The target is eukaryotic translation initiation factor 5A from Dictyostelium discoideum. Its binding site spans several strands, adjoining loops and part of a helix, with nonpolar side chains set among acidic and basic ones.

Target sequence: MSDNEALDVEDYAQAGSGASLTFPIQCSALRKNGFVVIKGFPCKIVDMSTSKTGKHGHAKVNITAIDIFTGKKYEEICPSTHNIDVPNVSRKEYTVMDVQDGYLSLLDAGGEVKEDLALPEDDIGKEITQMLKEGKEPLVSVISALGKEGVVSVKVSNN

Starting nanobody (VHH) sequence: EVQLVESGGGVVQPGGSLRLSCAASGFTISLAITAWYRQAAGIERELIASINTRATTDYVDSVKGRFTISRDNSENTMYLQMNSLRAEDTGLYYCARFGPFPDEDDYWGQGTLVTVSS

Computed backbone of the complex, before any changes:
């Protein structure tokens, strides 16, 4: 298989079932600070409320959420008994060892090296570069969700 | 400890301007997603503006073109420049910092009151 060939992810979902990108839950099971997919984006829920339509109306869940990579706000209204997708989100911390050719050299707790992630082009990336210049060890958190991967936080290791 | 302190609220006439400040301590403001909320009497708090780690901004429609979120990284401070103020902008304005994970707390300031009245 080549990286450029279109593959139907649904056709491989059973063969790659441990790599499913989402799972469904009822909207009534969503919780503040949990994750949700809105308009195809992986979001963290920052506010929720419930409303009813009329005397015998079904409850609806009103969701305000923030894209975990960009911070863009999304709103969604979902009947409480309907399903909504939740992204499978993985988080892993790495020490940044170096930046070479615009890519991070990351070390996990088990001693494995990851070198396929670009230096972020934001203030987090600037801070990583500055920490390395000052001889500090940057500790980054990397999130993977919905086929996207990125550094979402940085702090000084050992402090 | 993470703290956010708002200032700059006050009484202003319609069409006037105010600049709100949110001084952050315990974290570096440019390394987090931060936002302004407002709460008018009898209404739930609403997110009105946000800024991310790329300095990309987002606004609700009711404030677009009138309000500008910004930050000064050397002062570790976020701002909300409010122009062309209207009576419906009256409310308590909060700044917030959002964590990317469920086990990280969101942090809020105490709020600063903006009153737009003739």
């Amino acid at each position: 298989m080549s990286d450029n060939e279109a593959l139907d992810v649904e056709d491989y979902a059973q063969a790659g079932s441990g790599a499913s990108l989402t799972f469904p839950i009822q909207c009534s099971a969503l919780r503040k600070n949990g994750f949700v997919v809105i308009k195809g984006f992986p979001c963290k829920i920052v506010d929720m409320s419930t409303s009813k339509t009329g005397k015998h109306g079904h409850a609806k869940v009103n969701i305000t959420a923030i894209d975990i990579f960009t911070g863009k706000k999304y709103e969604e209204i979902c009947p409480s008994t309907h399903n909504i997708d939740v992204p499978n989100v993985s988080r892993k911390e790495y020490t940044v060892m170096d930046v070479q050719d615009g890519y991070l050299s990351l070390l996990d707790a088990g001693g494995e090296v990851k070198e396929d992630l670009a230096l972020p082009e934001d203030d987090i990336g600037k801070e990583i570069t500055q920490m390395l210049k000052e001889g500090k060890e940057p500790l980054v958190s990397v999130i993977s969700a919905l086929g996207k991967e990125g550094v979402v936080s940085v702090k000084v290791s050992n402090n | 400890e993470v703290q956010l302190v708002e200032s700059g609220g006050g009484v202003v006439q319609p069409g006037g301007s105010l600049r709100l400040s949110c001084a952050a301590s315990g974290f570096t403001i440019s390394l987090a997603i931060t936002a302004w909320y407002r709460q008018a009497a009898g209404i739930e708090r609403e997110l009105i503006a946000s800024i991310n780690t790329r300095a990309t901004t987002d606004y609700v429609d009711s404030v677009k073109g009138r309000f500008t979120i910004s930050r000064d990284n050397s002062e570790n401070t976020m701002y909300l420049q409010m122009n062309s103020l209207r009576a419906e902008d009256t409310g308590l304005y909060y700044c917030a910092r959002f964590g990317p994970f469920p086990d990280e707390d969101d942090y809020w300031g105490q709020g600063t009151l903006v009153t737009v009245s003739s």

All structures and changes in binding described here come from computation, not measurement. Residues are numbered sequentially along each chain, without an antibody numbering scheme. Each variant is made from, and compared with, the best design so far, called the template, which is initially the starting nanobody.

Tyrosine in place of Asn52, in CDR2, is strongly disfavored by the calculation. The asparagine rests against target Thr70 and hydrogen-bonds to its backbone. With tyrosine the binder cannot be placed reliably, so there are no new contacts to interpret. A large ring probably cannot stand in for a short amide so close to the target's main chain.

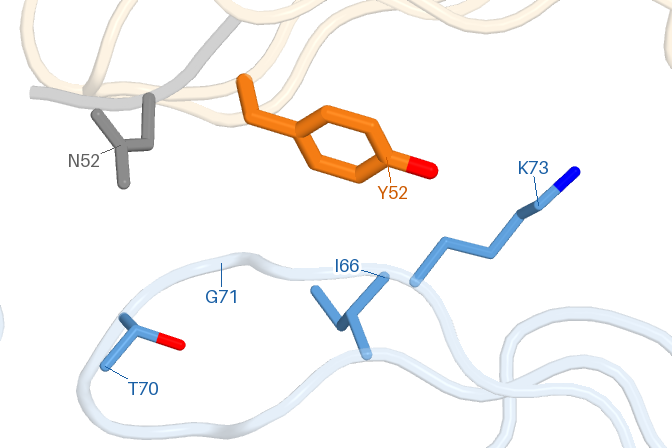
Tyrosine (orange) in place of binder Asn52 (gray), with target Ile66, Thr70, Gly71 and Lys73 in blue. Here and below, any dashes link polar atoms that lie close in one sampled model; the text counts only contacts that most of the models share.

Histidine in place of Thr53, the next CDR2 residue, gives a much poorer predicted binder. Threonine hydrogen-bonds to target Asp122 and lies against both it and Ile124. Histidine keeps the Ile124 contact and a main-chain hydrogen bond with target Asp123, but lets go of Asp122. That loss may be the main cost, and a new salt bridge from binder Arg45 to target Asp47 does not rescue the variant.

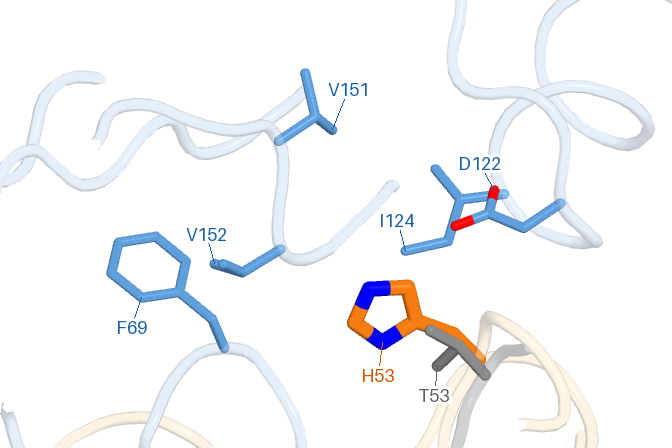
Histidine in place of binder Thr53, near target Phe69, Asp122 and Ile124.

With isoleucine in place of Pro100, in CDR3, predicted binding is essentially unchanged. Proline sits against target Val152, whereas isoleucine only grazes it and nearby residues such as Ile68 and Ile143. The branched side chain seems tolerated without finding a snug fit, and the template keeps proline.

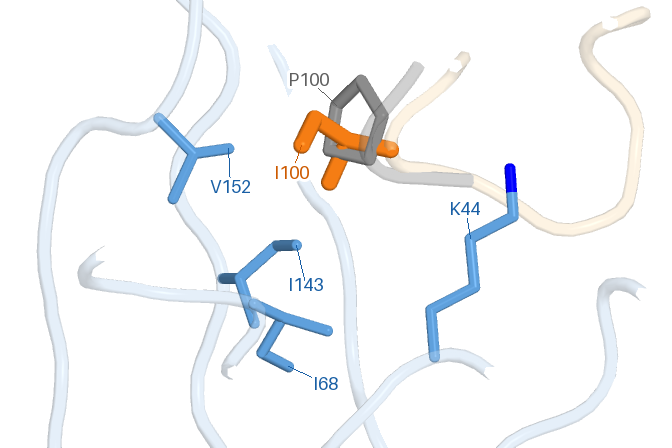
Isoleucine in place of binder Pro100, among target Lys44, Ile68, Ile143 and Val152.

Tyrosine in place of Thr53 is predicted to impair binding. The new residue retains the contacts with target Asp123 and Ile124 and adds a hydrogen bond to the backbone of target Phe69. Like histidine, it gives up Asp122, although the added bond may explain why the penalty is milder.

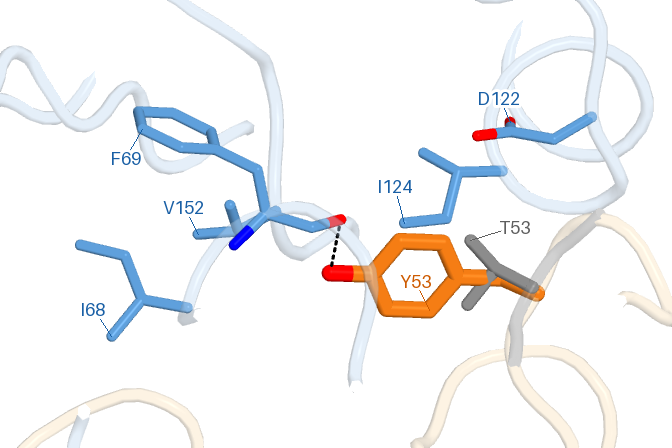
Tyrosine in place of binder Thr53, with target Ile68, Phe69, Asp122 and Ile124.

Leucine in place of Pro100 makes no appreciable difference to predicted binding. It takes over proline's contact with target Val152, exchanging one aliphatic surface for another. Scattered gains and losses elsewhere appear to balance, and the mutation is not retained.

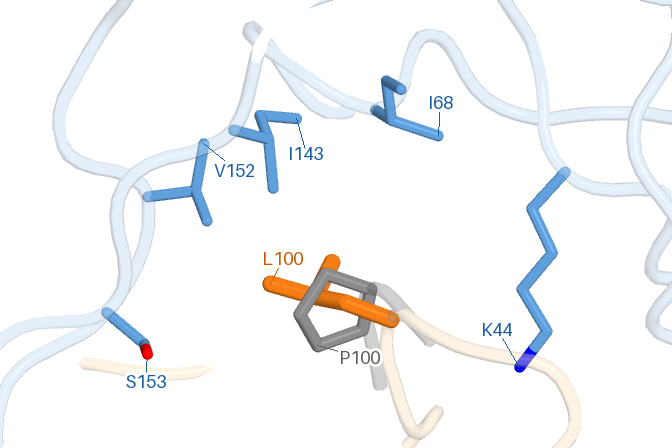
Leucine in place of binder Pro100, near target Ile68, Ile143, Val152 and Ser153.

Isoleucine in place of Leu31, in CDR1, is neutral in the calculation. Both isomers lie against the target helix at Asp123, Ile124 and Glu127, and isoleucine also reaches target Val154. Other packing falls away, including that of binder Ile33 on target Gly71, which may cancel the gain. Leucine stays.

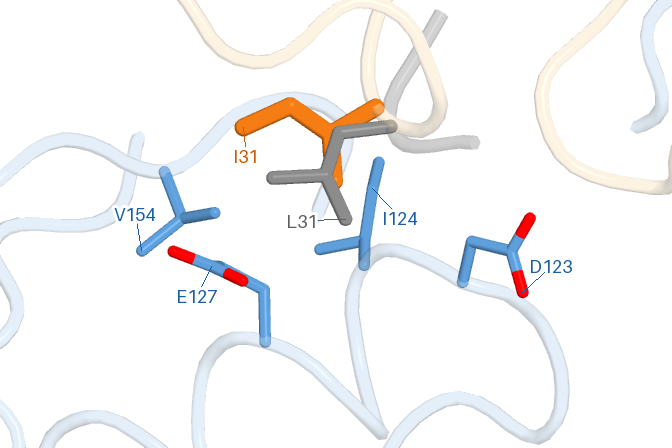
Isoleucine in place of binder Leu31, beside target Asp123, Ile124, Glu127 and Val154.

With tryptophan in place of Pro100, the modelled interface deteriorates. The residue leans on target Lys44 instead of Val152, and binder Ser30, Leu31 and Ile33 in CDR1 each lose packing. Since isoleucine and leucine are tolerated here, the indole is probably too large to fit without shifting the binder.

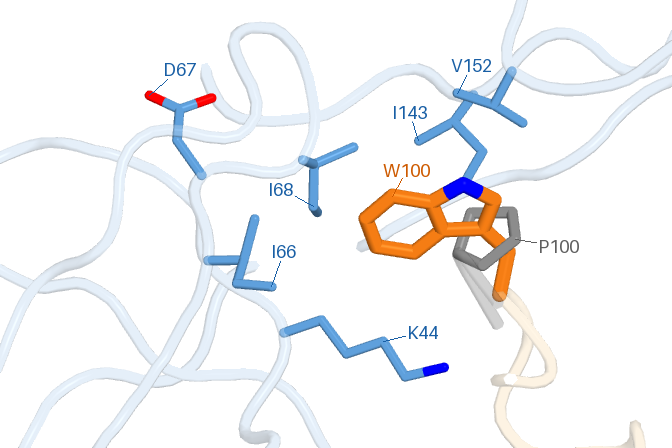
Tryptophan in place of binder Pro100, with target Lys44, Ile66, Ile68, Ile143 and Val152.

Asparagine in place of Asp58, in CDR2, reduces predicted binding. Aspartate hydrogen-bonds to the backbone of target Lys73, while the neutral amide bonds to that of Thr70 and lies along Gly71 and Lys72. Farther away, binder Thr53 loses its hydrogen bond to target Asp122, and binder Leu31 loses part of its hold on the helix. These indirect effects may matter more than the missing charge.

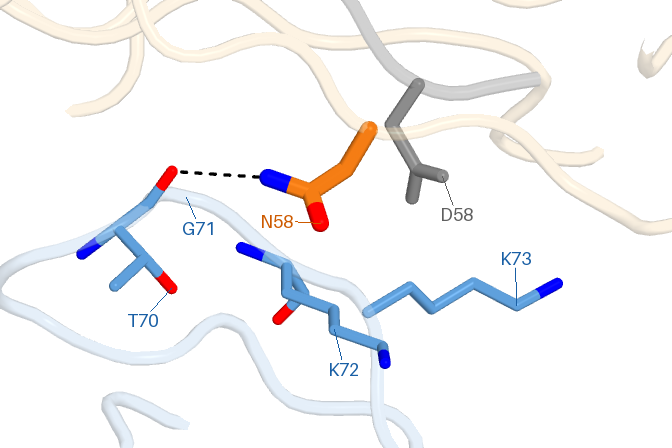
Asparagine in place of binder Asp58, alongside target Thr70, Gly71, Lys72 and Lys73.

Leucine in place of Thr53 sharply reduces predicted binding. The calculation finds no dependable arrangement of the complex, so leucine's contacts are unknown. Its side chain cannot hydrogen-bond to target Asp122. Together with histidine and tyrosine, it suggests that this position needs something small and polar.

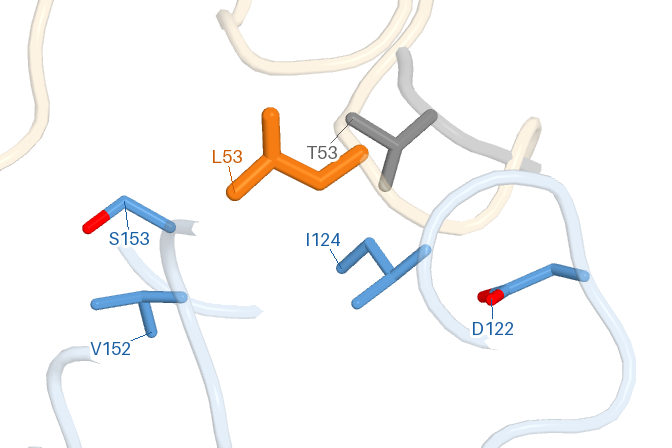
Leucine in place of binder Thr53, with target Asp122, Ile124, Val152 and Ser153.

Tryptophan in place of Ser30, in CDR1, yields a poorer predicted binder. Both residues touch target Asp123, so the large ring finds no additional partner. The binder gains hydrogen bonds elsewhere but loses packing at Ile33, Thr53 and Phe101, suggesting that the bulk disturbs how all three CDRs sit.

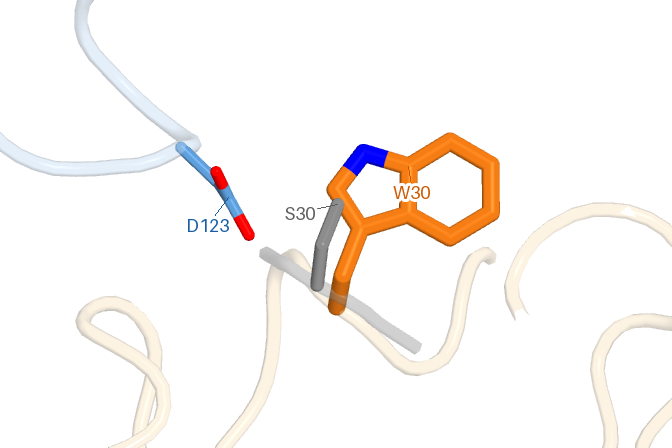
Tryptophan in place of binder Ser30, next to target Asp123.

Glutamate in place of Asp103, in CDR3, is favored by the calculation. Either acid forms a salt bridge with target Arg91. The extra methylene may let the binder settle differently: its Leu47, Asp58 and Phe101 gain packing on target Ile66, Lys72 and Phe35, respectively, though CDR3 contacts with target Val152 and Ser141 are lost. This variant becomes the template.

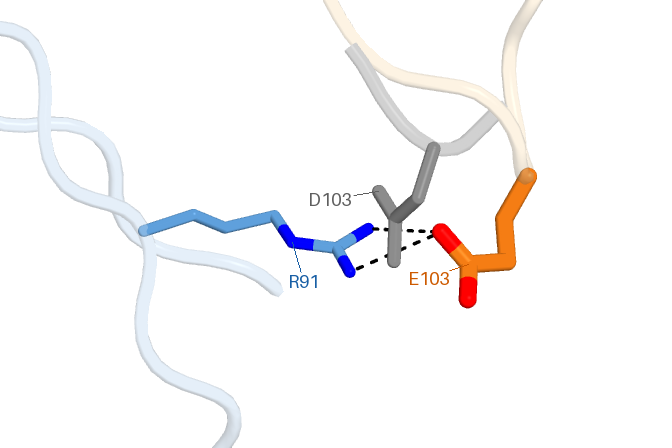
Glutamate in place of binder Asp103, near target Arg91, with the old binder superimposed on the new pose.

With alanine in place of Arg54, in CDR2, the modelled interface improves. Arginine lies against target Asp122 without forming a salt bridge, and alanine scarcely reaches it. No contact is gained, and binder Phe101 parts from target Phe35, so the contacts do not explain the result. Shedding a long, flexible side chain that contributes little may help. Ala54 joins Glu103 in the template.

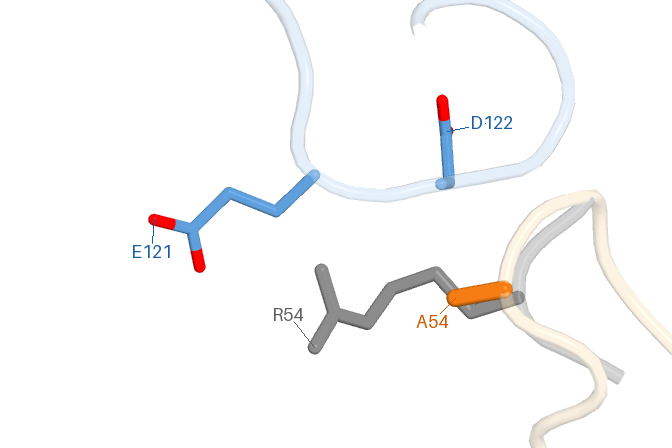
Alanine in place of binder Arg54, beside target Glu121 and Asp122.

Tyrosine in place of Asp58 leaves predicted binding about level. The ring lies on target Gly71 and Lys72, and the side-chain bond to the Lys73 backbone disappears. Binder Glu103 and Glu104 also lose their salt bridges to target Arg91, perhaps offset by new hydrogen bonds from binder Leu47 to target Lys73 and from binder Asp105 to target Asn33. The template keeps aspartate.

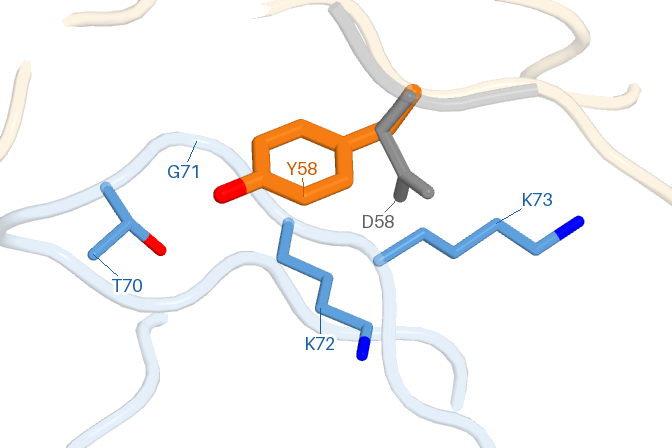
Tyrosine in place of binder Asp58, with target Thr70, Gly71, Lys72 and Lys73.

Serine in place of Gly99, in CDR3, is predicted to improve binding. Both residues hydrogen-bond through their backbone to target Lys44, and the gains appear elsewhere in the loop. Binder Pro100 now rests on target Ile68 and Val152, and binder Asp105 hydrogen-bonds to target Asn33. Serine is less flexible than glycine and plausibly steadies a loop shape that suits this surface. The mutation is carried forward.

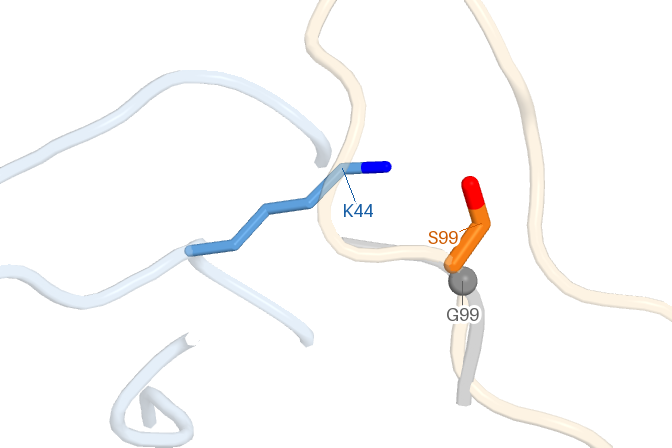
Serine in place of binder Gly99, next to target Lys44.

Asparagine in place of Asp58, now on the updated template, leaves predicted binding essentially unchanged and is not kept. Packing on target Lys72 and the hydrogen bond to the Lys73 backbone give way to simple contact with Lys73. This time binder Leu31 and Thr53 lose nothing, which may be why the earlier penalty does not recur.

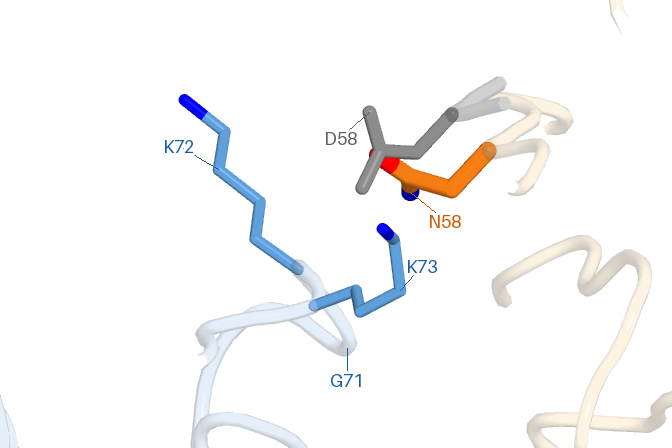
Asparagine in place of binder Asp58, near target Gly71, Lys72 and Lys73.

Aspartate in place of Glu103, a return to the starting residue, is neither favored nor disfavored by the calculation. In this template glutamate has no persistent partner on the target. Aspartate restores the salt bridge to target Arg91, while binder Asp105 loses its bond to target Asn33. Glutamate stays, but its earlier advantage seems to depend on the surrounding sequence.

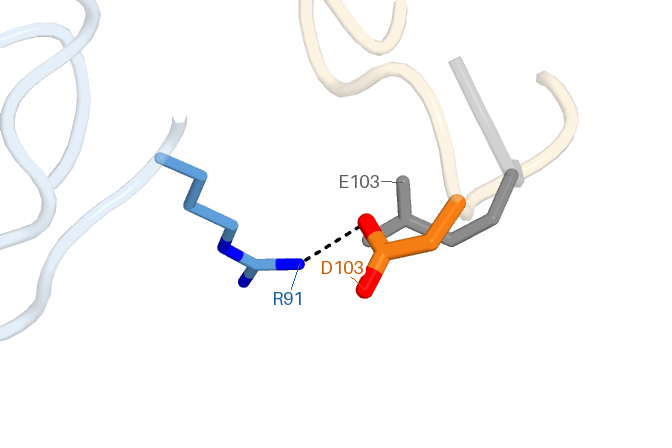
Aspartate in place of binder Glu103, with target Arg91.

Tyrosine in place of Phe101, in CDR3, gives a comparable predicted binder. Either ring nestles among target Arg91, Ser141, Ile143 and Val152. Tyrosine adds a hydrogen bond to target Ser153 but lacks the one from phenylalanine's backbone to target Lys44. The exchange appears even, and phenylalanine remains.

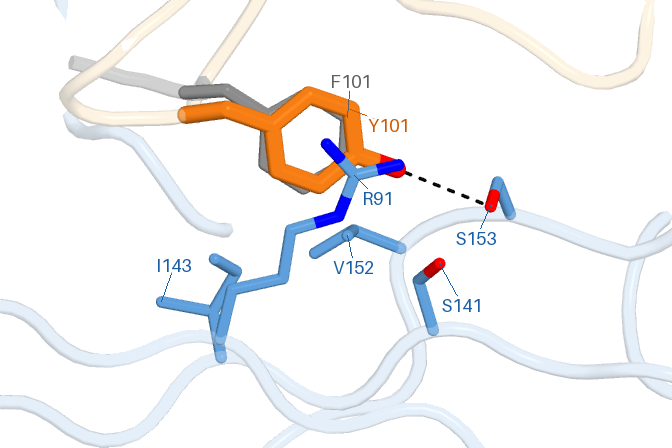
Tyrosine in place of binder Phe101, among target Arg91, Ser141, Ile143, Val152 and Ser153.

With leucine in place of Asn52, the modelled interface deteriorates severely. Leucine touches target Gly71 but loses both the packing and the backbone hydrogen bond at Thr70, and binder Ile33 and Ser50 lose their own contacts with Gly71. Because leucine is close to asparagine in size, the result points to a need for the polar amide.

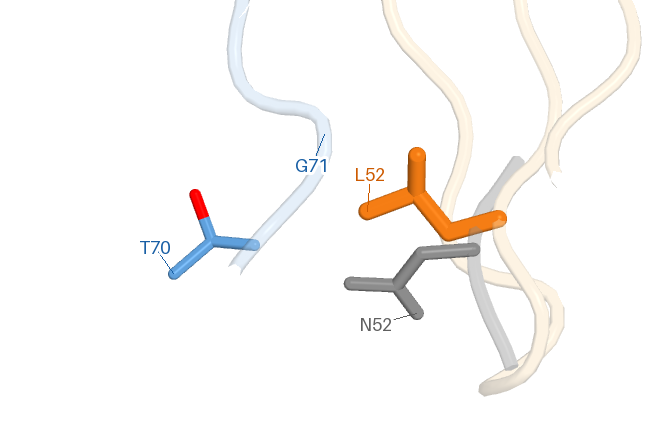
Leucine in place of binder Asn52, beside target Thr70 and Gly71.

The best design overall carries alanine in place of Arg54, serine in place of Gly99 and glutamate in place of Asp103. It is a far better predicted binder than the start, and its interface is modelled with confidence.

Final sequence: EVQLVESGGGVVQPGGSLRLSCAASGFTISLAITAWYRQAAGIERELIASINTAATTDYVDSVKGRFTISRDNSENTMYLQMNSLRAEDTGLYYCARFSPFPEEDDYWGQGTLVTVSS

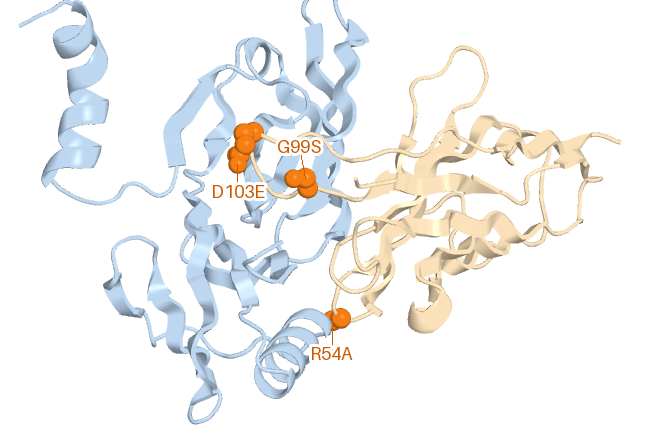
The whole final complex, with the target pale blue, the binder pale orange and the side chains of binder Ala54, Ser99 and Glu103 as orange spheres.

Against this target, the predictions most clearly favor small polar residues in CDR2: Asn52 bonding to the backbone of target Thr70, and Thr53 bonding to target Asp122. Every aromatic or aliphatic replacement tried at these positions reduces predicted binding. Beside them, alanine is preferred to arginine at binder position 54, despite the acidic surface nearby. The target helix is met by a small residue at binder position 30, leucine or isoleucine at 31, and a salt bridge from framework Arg71 to target Asp123.

In CDR3, the calculations favor serine over glycine at 99, with the loop's backbone bonding to target Lys44. Binder Phe98, a proline or medium aliphatic residue at 100, and phenylalanine or tyrosine at 101 cover the nonpolar surface around target Ile66, Ile68, Ile143 and Val152. Binder positions 58 and 103 depend more on context, with aspartate and glutamate, respectively, matching or beating the alternatives tried. The predictions argue against tryptophan at 30 or 100, and most strongly against trading the compact hydrogen-bonding side chains at 52 and 53 for bulkier or nonpolar ones.